User: An arginine on a loop of the target, a bacterial DUF433 domain-containing protein, meets two aspartates of this nanobody. What surrounds it?

Target: MDWKTYIHSDPKILLGKPVIKGTRLSVEFILGLFSEGWTEQQVLENYPTLNTRSIQAVFAFAAECLKDDVYYTSLLSEVG

Starting nanobody: EVQLVESGGGVVQPGGSLRLSCAASGFLSSIDALYWYRQAAGIERELIASITSDGVTYYVDSVKGRFTISRDNSENTMYLQMNSLRAEDTGLYYCAAEAVVRSDPRKYIYYWGQGTLVTVSS

Co-folded model of the target and the binder:
Amino acid sequence: MDWKTYIHSDPKILLGKPVIKGTRLSVEFILGLFSEGWTEQQVLENYPTLNTRSIQAVFAFAAECLKDDVYYTSLLSEVG
Amino acid sequence: EVQLVESGGGVVQPGGSLRLSCAASGFLSSIDALYWYRQAAGIERELIASITSDGVTYYVDSVKGRFTISRDNSENTMYLQMNSLRAEDTGLYYCAAEAVVRSDPRKYIYYWGQGTLVTVSS
């Protein structure tokens, strides 16, 4: 799936955080809902600006970001 | 409590123009985005235009260059100017407001109008 159809950044919106196009809902915010135990149905019912495809795009974007292992190597090492 | 009421829908010939209005009543503090959605018969409601509190506008490709979203803060009213209307623009048009909850700024509340019907027919 091509997340670029649904996700972009604009410096004027949330200081350039990745958001769903046409909204102020960031990828980070949406992932946070799922990490708190929300189901897709709950997300769609409470955030009508989202749809199944845009939620899929959030995960596709996140997966693309995680292909660069430098990110979570830093998080998983407790460098004091 | 916030209520949104759309107006300006009607029947128009292809190539014509309409201006939709979305009037808000109640307190609209902490509104971070305003939206226009369109729902054609048998199809899911879809976003067609938005304007954020940052002043950033967005349009889907099918209306870009023909539709203009604007906001008049002094009258708590949002508008959608629709030019060069086509048959495929026929549908029920909804306005929506997205508010951030002041006590929890990561929570959002959505307010919806009841919709105004636009029919483009030859």

Expert: That is target Arg24, salt-bridged to binder Asp32 in CDR1 and Asp54 in CDR2, numbering sequentially rather than by an antibody scheme. CDR2 also covers target Lys12, Ile13, Lys21 and Gly22, while CDR3 reaches target Phe29, Glu36 and Tyr47. All structures and binding outcomes here are computed, not measured.

User: How does Y35F/Y108R rank against its parent, the starting design?

Expert: Above it in predicted binding, so it becomes the parent. Binder Phe35 still rests on target Thr49. Binder Arg108 keeps target Tyr47 but gives up Leu25 and Phe29, and binder Asp54 loses its salt bridge. These contacts don't explain the gain.

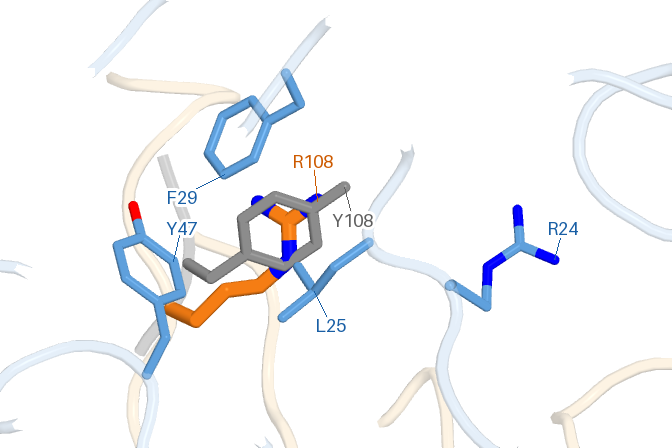
Y108R beside target Arg24, Leu25, Phe29 and Tyr47, with the old side chain gray, the new one orange and target residues blue. Each close-up shows one of several predicted models, with close polar atoms joined by dashes; some don't hold up in repeat predictions, and the text doesn't count them.

User: Does S30L/F35Y/T52D raise, lower or preserve binding?

Expert: It sharply lowers predicted binding, leaving no reliable pose. Binder Ser30 has no steady contact in the parent, whereas Thr52 lies against target Arg24. Aspartate might be costly to bury even beside arginine, but its effect isn't isolated.

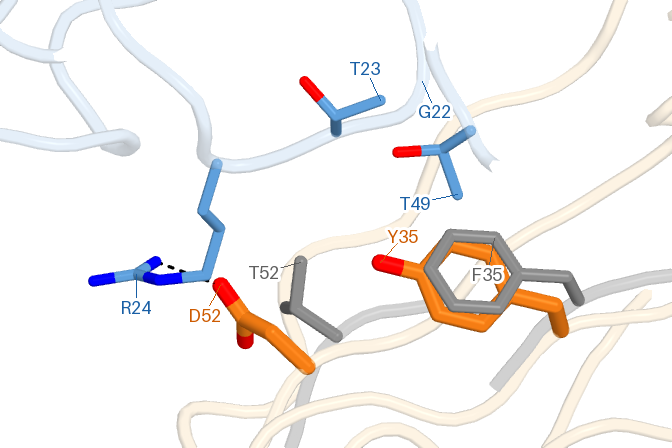
F35Y/T52D with target Gly22, Thr23, Arg24 and Thr49.

User: What is the impact of I31F/F35Y/V56I on binding strength?

Expert: Predicted strength decreases. Binder position 31 stays off the target, 35 keeps target Thr49, and 56 keeps target Lys12 and Ile13. The salt bridge from binder Asp32 to target Arg24 disappears, which may contribute.

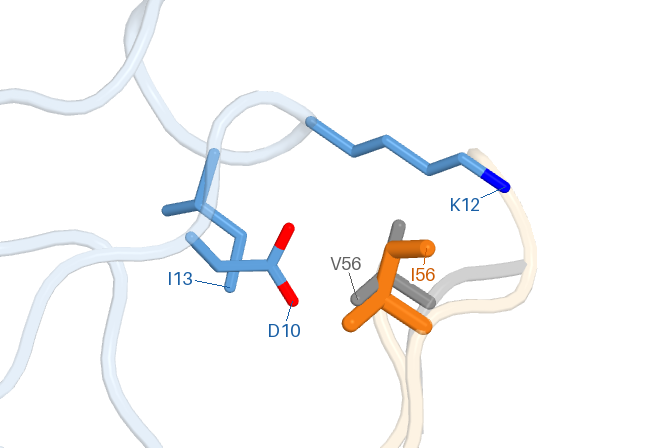
V56I with target Asp10, Lys12 and Ile13.

User: Does F35Y/T52M bind more tightly or more loosely than the parent?

Expert: More loosely, by prediction. Binder Tyr35 retains target Thr49, and the longer Met52 adds target Thr23 to threonine's contact with Arg24. Nothing in that packing accounts for the decline.

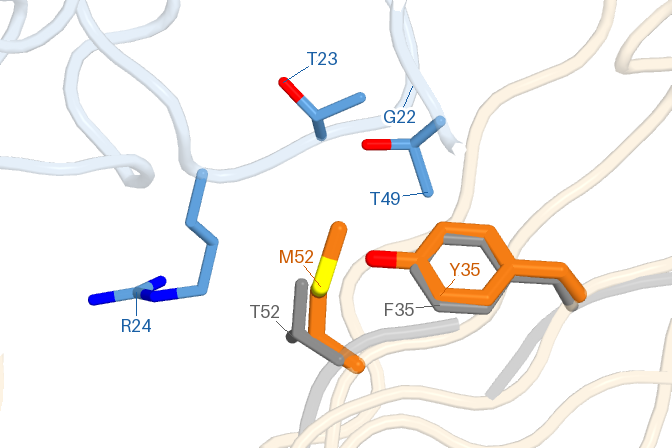
F35Y/T52M near target Thr23, Arg24 and Thr49.

User: Which binds more tightly, D54W or the parent?

Expert: The parent, by a wide predicted margin. Its Asp54 has no steady target contact, yet with tryptophan the variant cannot be placed confidently. The bulky ring may not fit with this parent's other side chains.

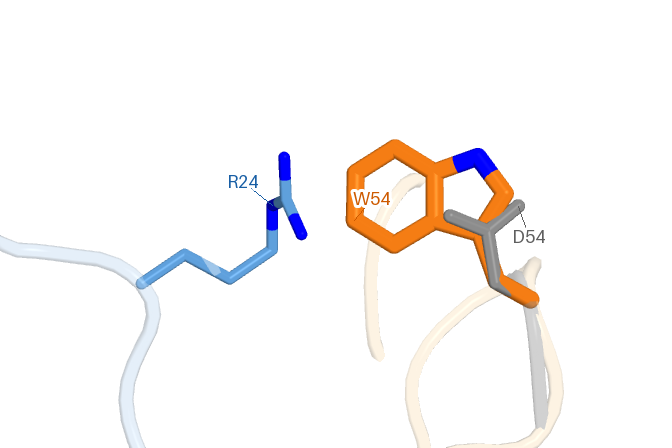
D54W overlaid on the parent's pose beside target Arg24.

User: Where does Y58L/R106L/Y110H rank against the parent?

Expert: Far below in predicted binding, with no dependable pose. In the parent, binder Tyr58 covers target Lys21 and Gly22, and binder Tyr110 spans target Tyr47 to Thr49. Binder Arg106 leans on target Phe29, pairs with Glu36 and makes a backbone hydrogen bond to Tyr47. Losing two broad rings and that charge probably removes too much.

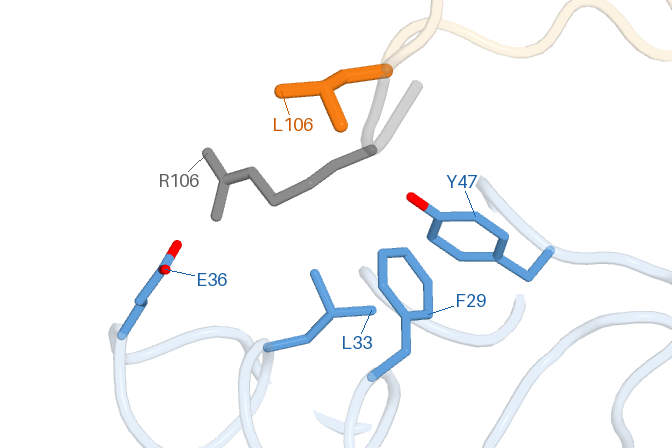
R106L overlaid on the parent's pose with target Phe29, Leu33, Glu36 and Tyr47.

User: Does S50Q/K107R raise, lower or preserve binding?

Expert: It greatly lowers predicted binding, and the placement becomes uncertain. In the parent, binder Ser50 hydrogen-bonds to the backbone of target Gly22, while binder Lys107 only grazes target Tyr47. Glutamine may be too long for serine's close approach, though either change could be responsible.

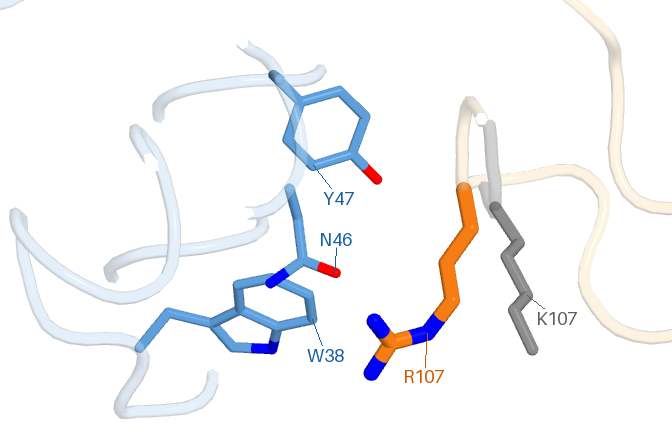
K107R overlaid on the parent's pose near target Trp38, Asn46 and Tyr47.

User: How does T52M/D54W/R108Y affect binding strength?

Expert: Predicted strength increases, making this the parent. Unlike the aspartate, binder Trp54 lies against target Arg24 and hydrogen-bonds to the Lys12 backbone. Binder Met52 shifts from target Arg24 to Thr23, and binder Tyr108 regains target Leu25 alongside Tyr47. Framework Glu44 also gains a salt bridge to target Arg53.

Tryptophan offers both a flat face for arginine and a hydrogen-bond donor. Since D54W alone fares badly, it seems to need Met52, Tyr108 or both.

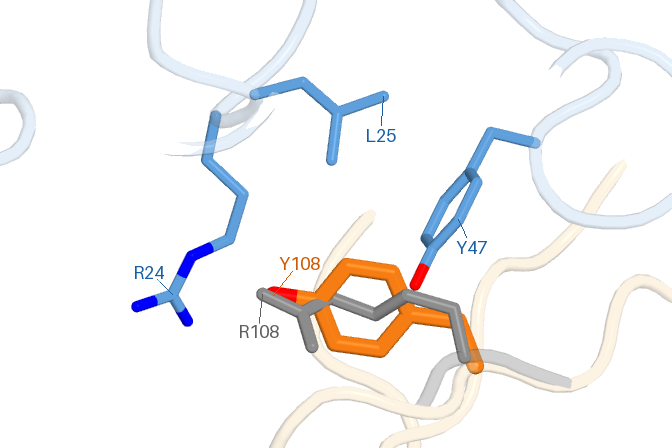
R108Y with target Arg24, Leu25 and Tyr47.

User: Is binding tighter or looser with D32Y/F35M/R106E?

Expert: Much looser, as predicted, without a trustworthy pose. The changes remove the binder's salt-bridge partners for target Arg24 and Glu36, plus the ring on target Thr49. Binder Glu106 could also repel target Glu36, though its share is unknown.

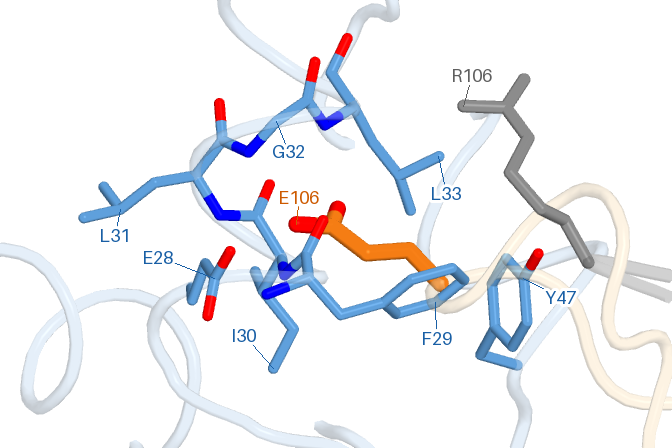
R106E overlaid on the parent's pose near target Phe29, Leu33 and Tyr47.

User: Between Y58R/Y110V and the parent, which binds more tightly?

Expert: The parent is expected to, by far, and the variant finds no convincing pose. Binder Arg58 would bring positive charge toward target Lys21, and binder Val110 probably cannot span target Tyr47, Pro48 and Thr49 as tyrosine does. Either could matter.

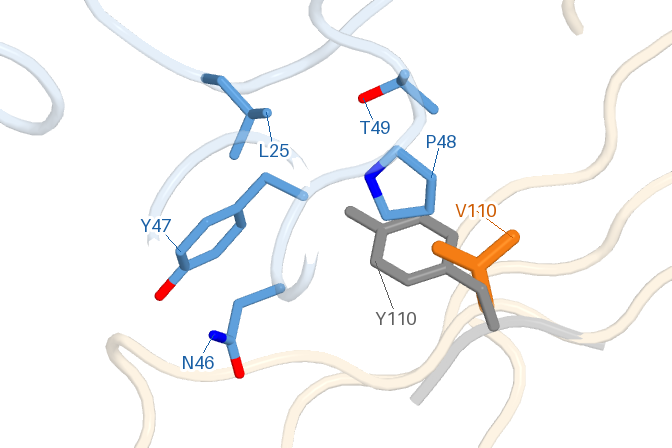
Y110V overlaid on the parent's pose with target Tyr47, Pro48 and Thr49.

User: How does I31M/M52T rank against the parent?

Expert: Below it in predicted binding. Binder position 31 still has no steady contact, and Thr52 meets target Arg24 instead of Thr23. Binder Asp32 loses its salt bridge, and Ser50 its packing against target Gly22. Methionine may suit the neighboring Trp54 better, but the change at 31 clouds that inference.

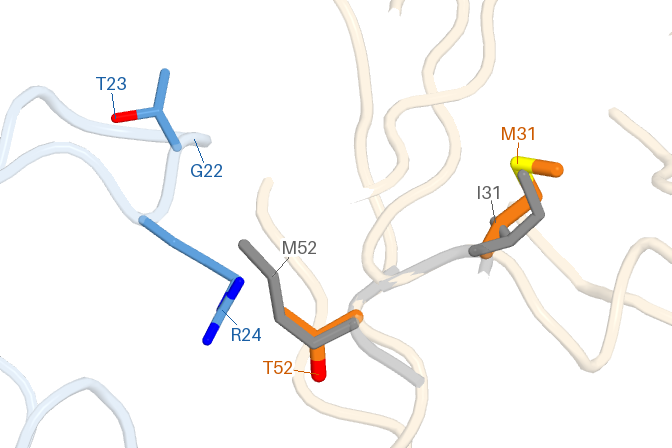
I31M/M52T with target Gly22, Thr23 and Arg24.

User: Does W54D/V56I raise, lower or preserve binding?

Expert: It lowers predicted binding steeply. Binder Asp54 merely brushes target Arg24 and lacks tryptophan's hydrogen bond to target Lys12. Binder Met52 picks up target Arg24, while binder Ser50 loses packing against target Gly22. Binder Ile56 keeps valine's partners, so losing the ring is the likelier cause.

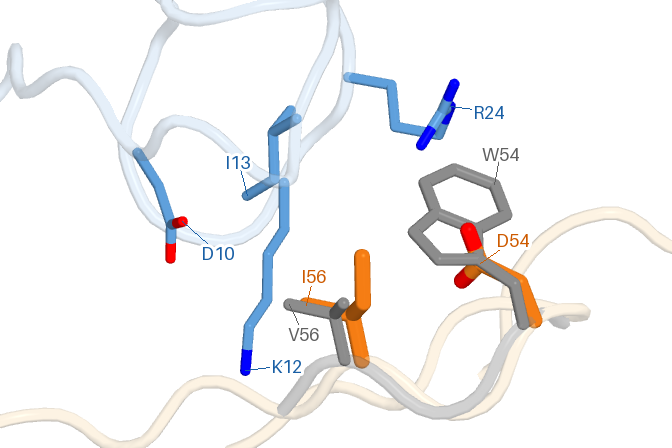
W54D/V56I with target Lys12, Ile13 and Arg24.

User: What does F35Y alone do to binding strength?

Expert: Predicted strength increases, and the change carries forward. Either ring rests on target Thr49, and binder Ser50 loses packing against target Gly22, so the contacts leave the benefit unexplained. The earlier variants containing F35Y may suffer from their other changes or their different parent.

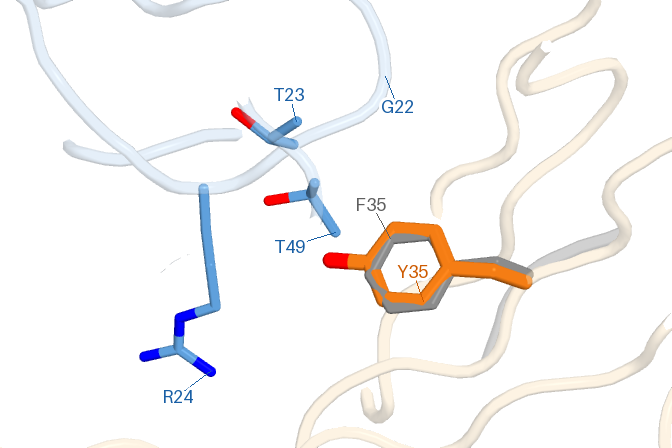
F35Y with target Gly22, Thr23, Arg24 and Thr49.

User: Does Y58W/A99L bind more tightly or more loosely?

Expert: More tightly, by prediction, so it becomes the parent. Binder Trp58 covers target Lys21 and Gly22 as tyrosine does, and neither residue at binder position 99 makes steady contact. Framework Arg45 gains a hydrogen bond to the target's Pro48 backbone, binder Ser50 again nestles against target Gly22, and binder Tyr108 reaches target Arg24. Either change might subtly reseat the nanobody.

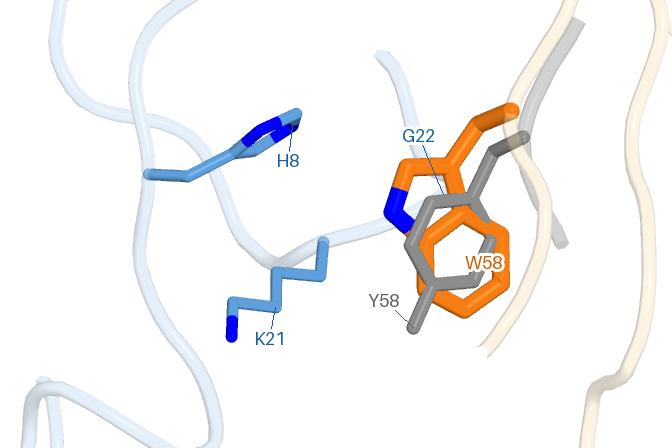
Y58W with target His8, Lys21 and Gly22.

User: Compare W54D with the parent: which binds more tightly?

Expert: The parent does, in the predictions. Its Trp54 contacts target Ile13 and Arg24 and hydrogen-bonds to the Lys12 backbone, whereas aspartate only skims Lys12 and Arg24. Binder Tyr108 also loses target Arg24. This single change suggests that, in this parent, covering these basic residues is worth more than offering an opposite charge.

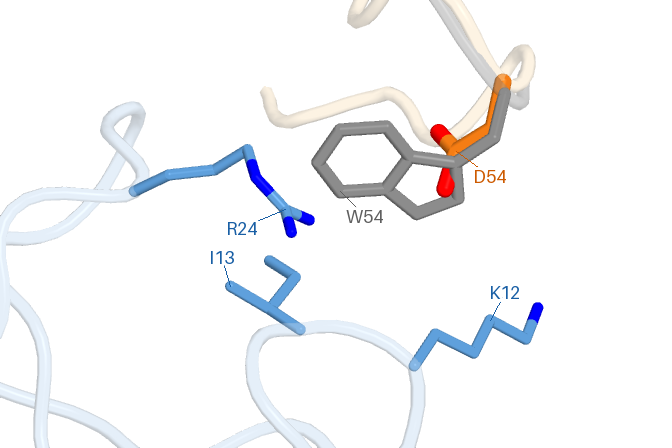
W54D beside target Lys12, Ile13 and Arg24.

User: Where does V56L/Y108E rank against the parent?

Expert: Far below in predicted binding, with no settled pose. Binder Tyr108 lies against target Arg24, Leu25 and Tyr47, where glutamate would probably bury charge and lose aromatic packing. Binder Leu56 might also fit target Lys12 and Ile13 less well than valine.

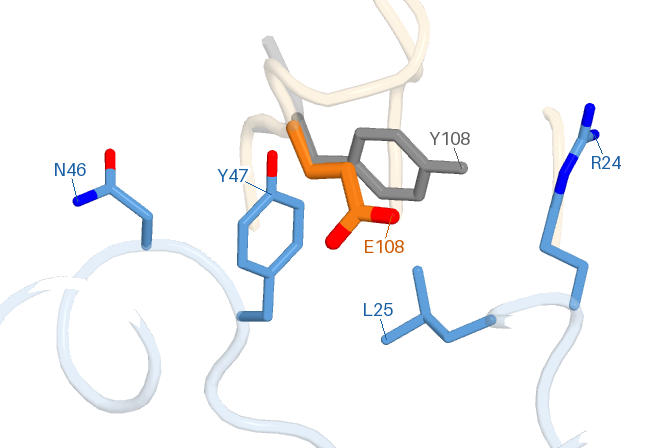
Y108E overlaid on the parent's pose with target Arg24, Leu25 and Tyr47.

User: Which design is best overall?

Expert: The one carrying T52M/D54W/Y58W/A99L relative to the start, with far better predicted binding and a confidently modelled interface: EVQLVESGGGVVQPGGSLRLSCAASGFLSSIDALYWYRQAAGIERELIASIMSWGVTWYVDSVKGRFTISRDNSENTMYLQMNSLRAEDTGLYYCAAELVVRSDPRKYIYYWGQGTLVTVSS

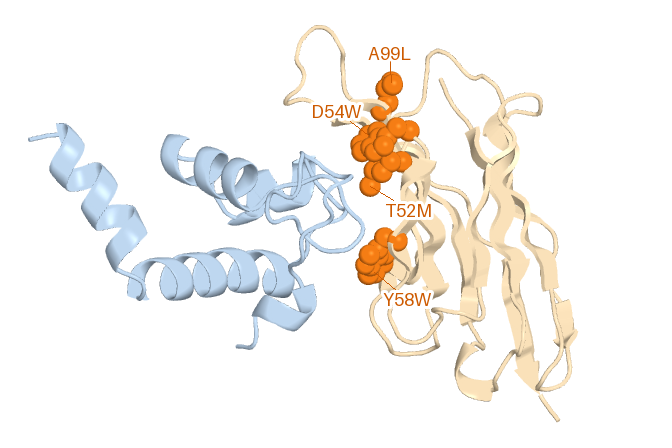
The whole final complex, with the target pale blue, the binder pale orange and side chains that differ from the start as orange spheres.

User: What does this target want from a binder?

Expert: In CDR2, the predictions favor broad packing and hydrogen bonds to the target's backbone. Binder Trp54 covers target Lys12, Ile13 and Arg24, with flexible Met52 beside it. A small hydrogen-bonding Ser50 and an aromatic at 58 suit the target's Gly22 loop, while Val56 supplies compact hydrophobic contact.

In CDR3, they favor Arg106 for its long chain against target Phe29 and its charge toward Glu36, with tyrosines at 108 and 110 over target Leu25 and Tyr47 to Thr49. Binder Tyr35 and framework Glu44, Arg45, Leu47 and Trp112 complete the interface.

They disfavor variants with acids at binder positions 52, 106 or 108, glutamine at 50, or non-aromatic residues at 58 and 110, although all that evidence comes from combined changes. They also disfavor adding Trp54 alongside Thr52 and Arg108, since its predicted advantage appears only with Met52 and Tyr108 present.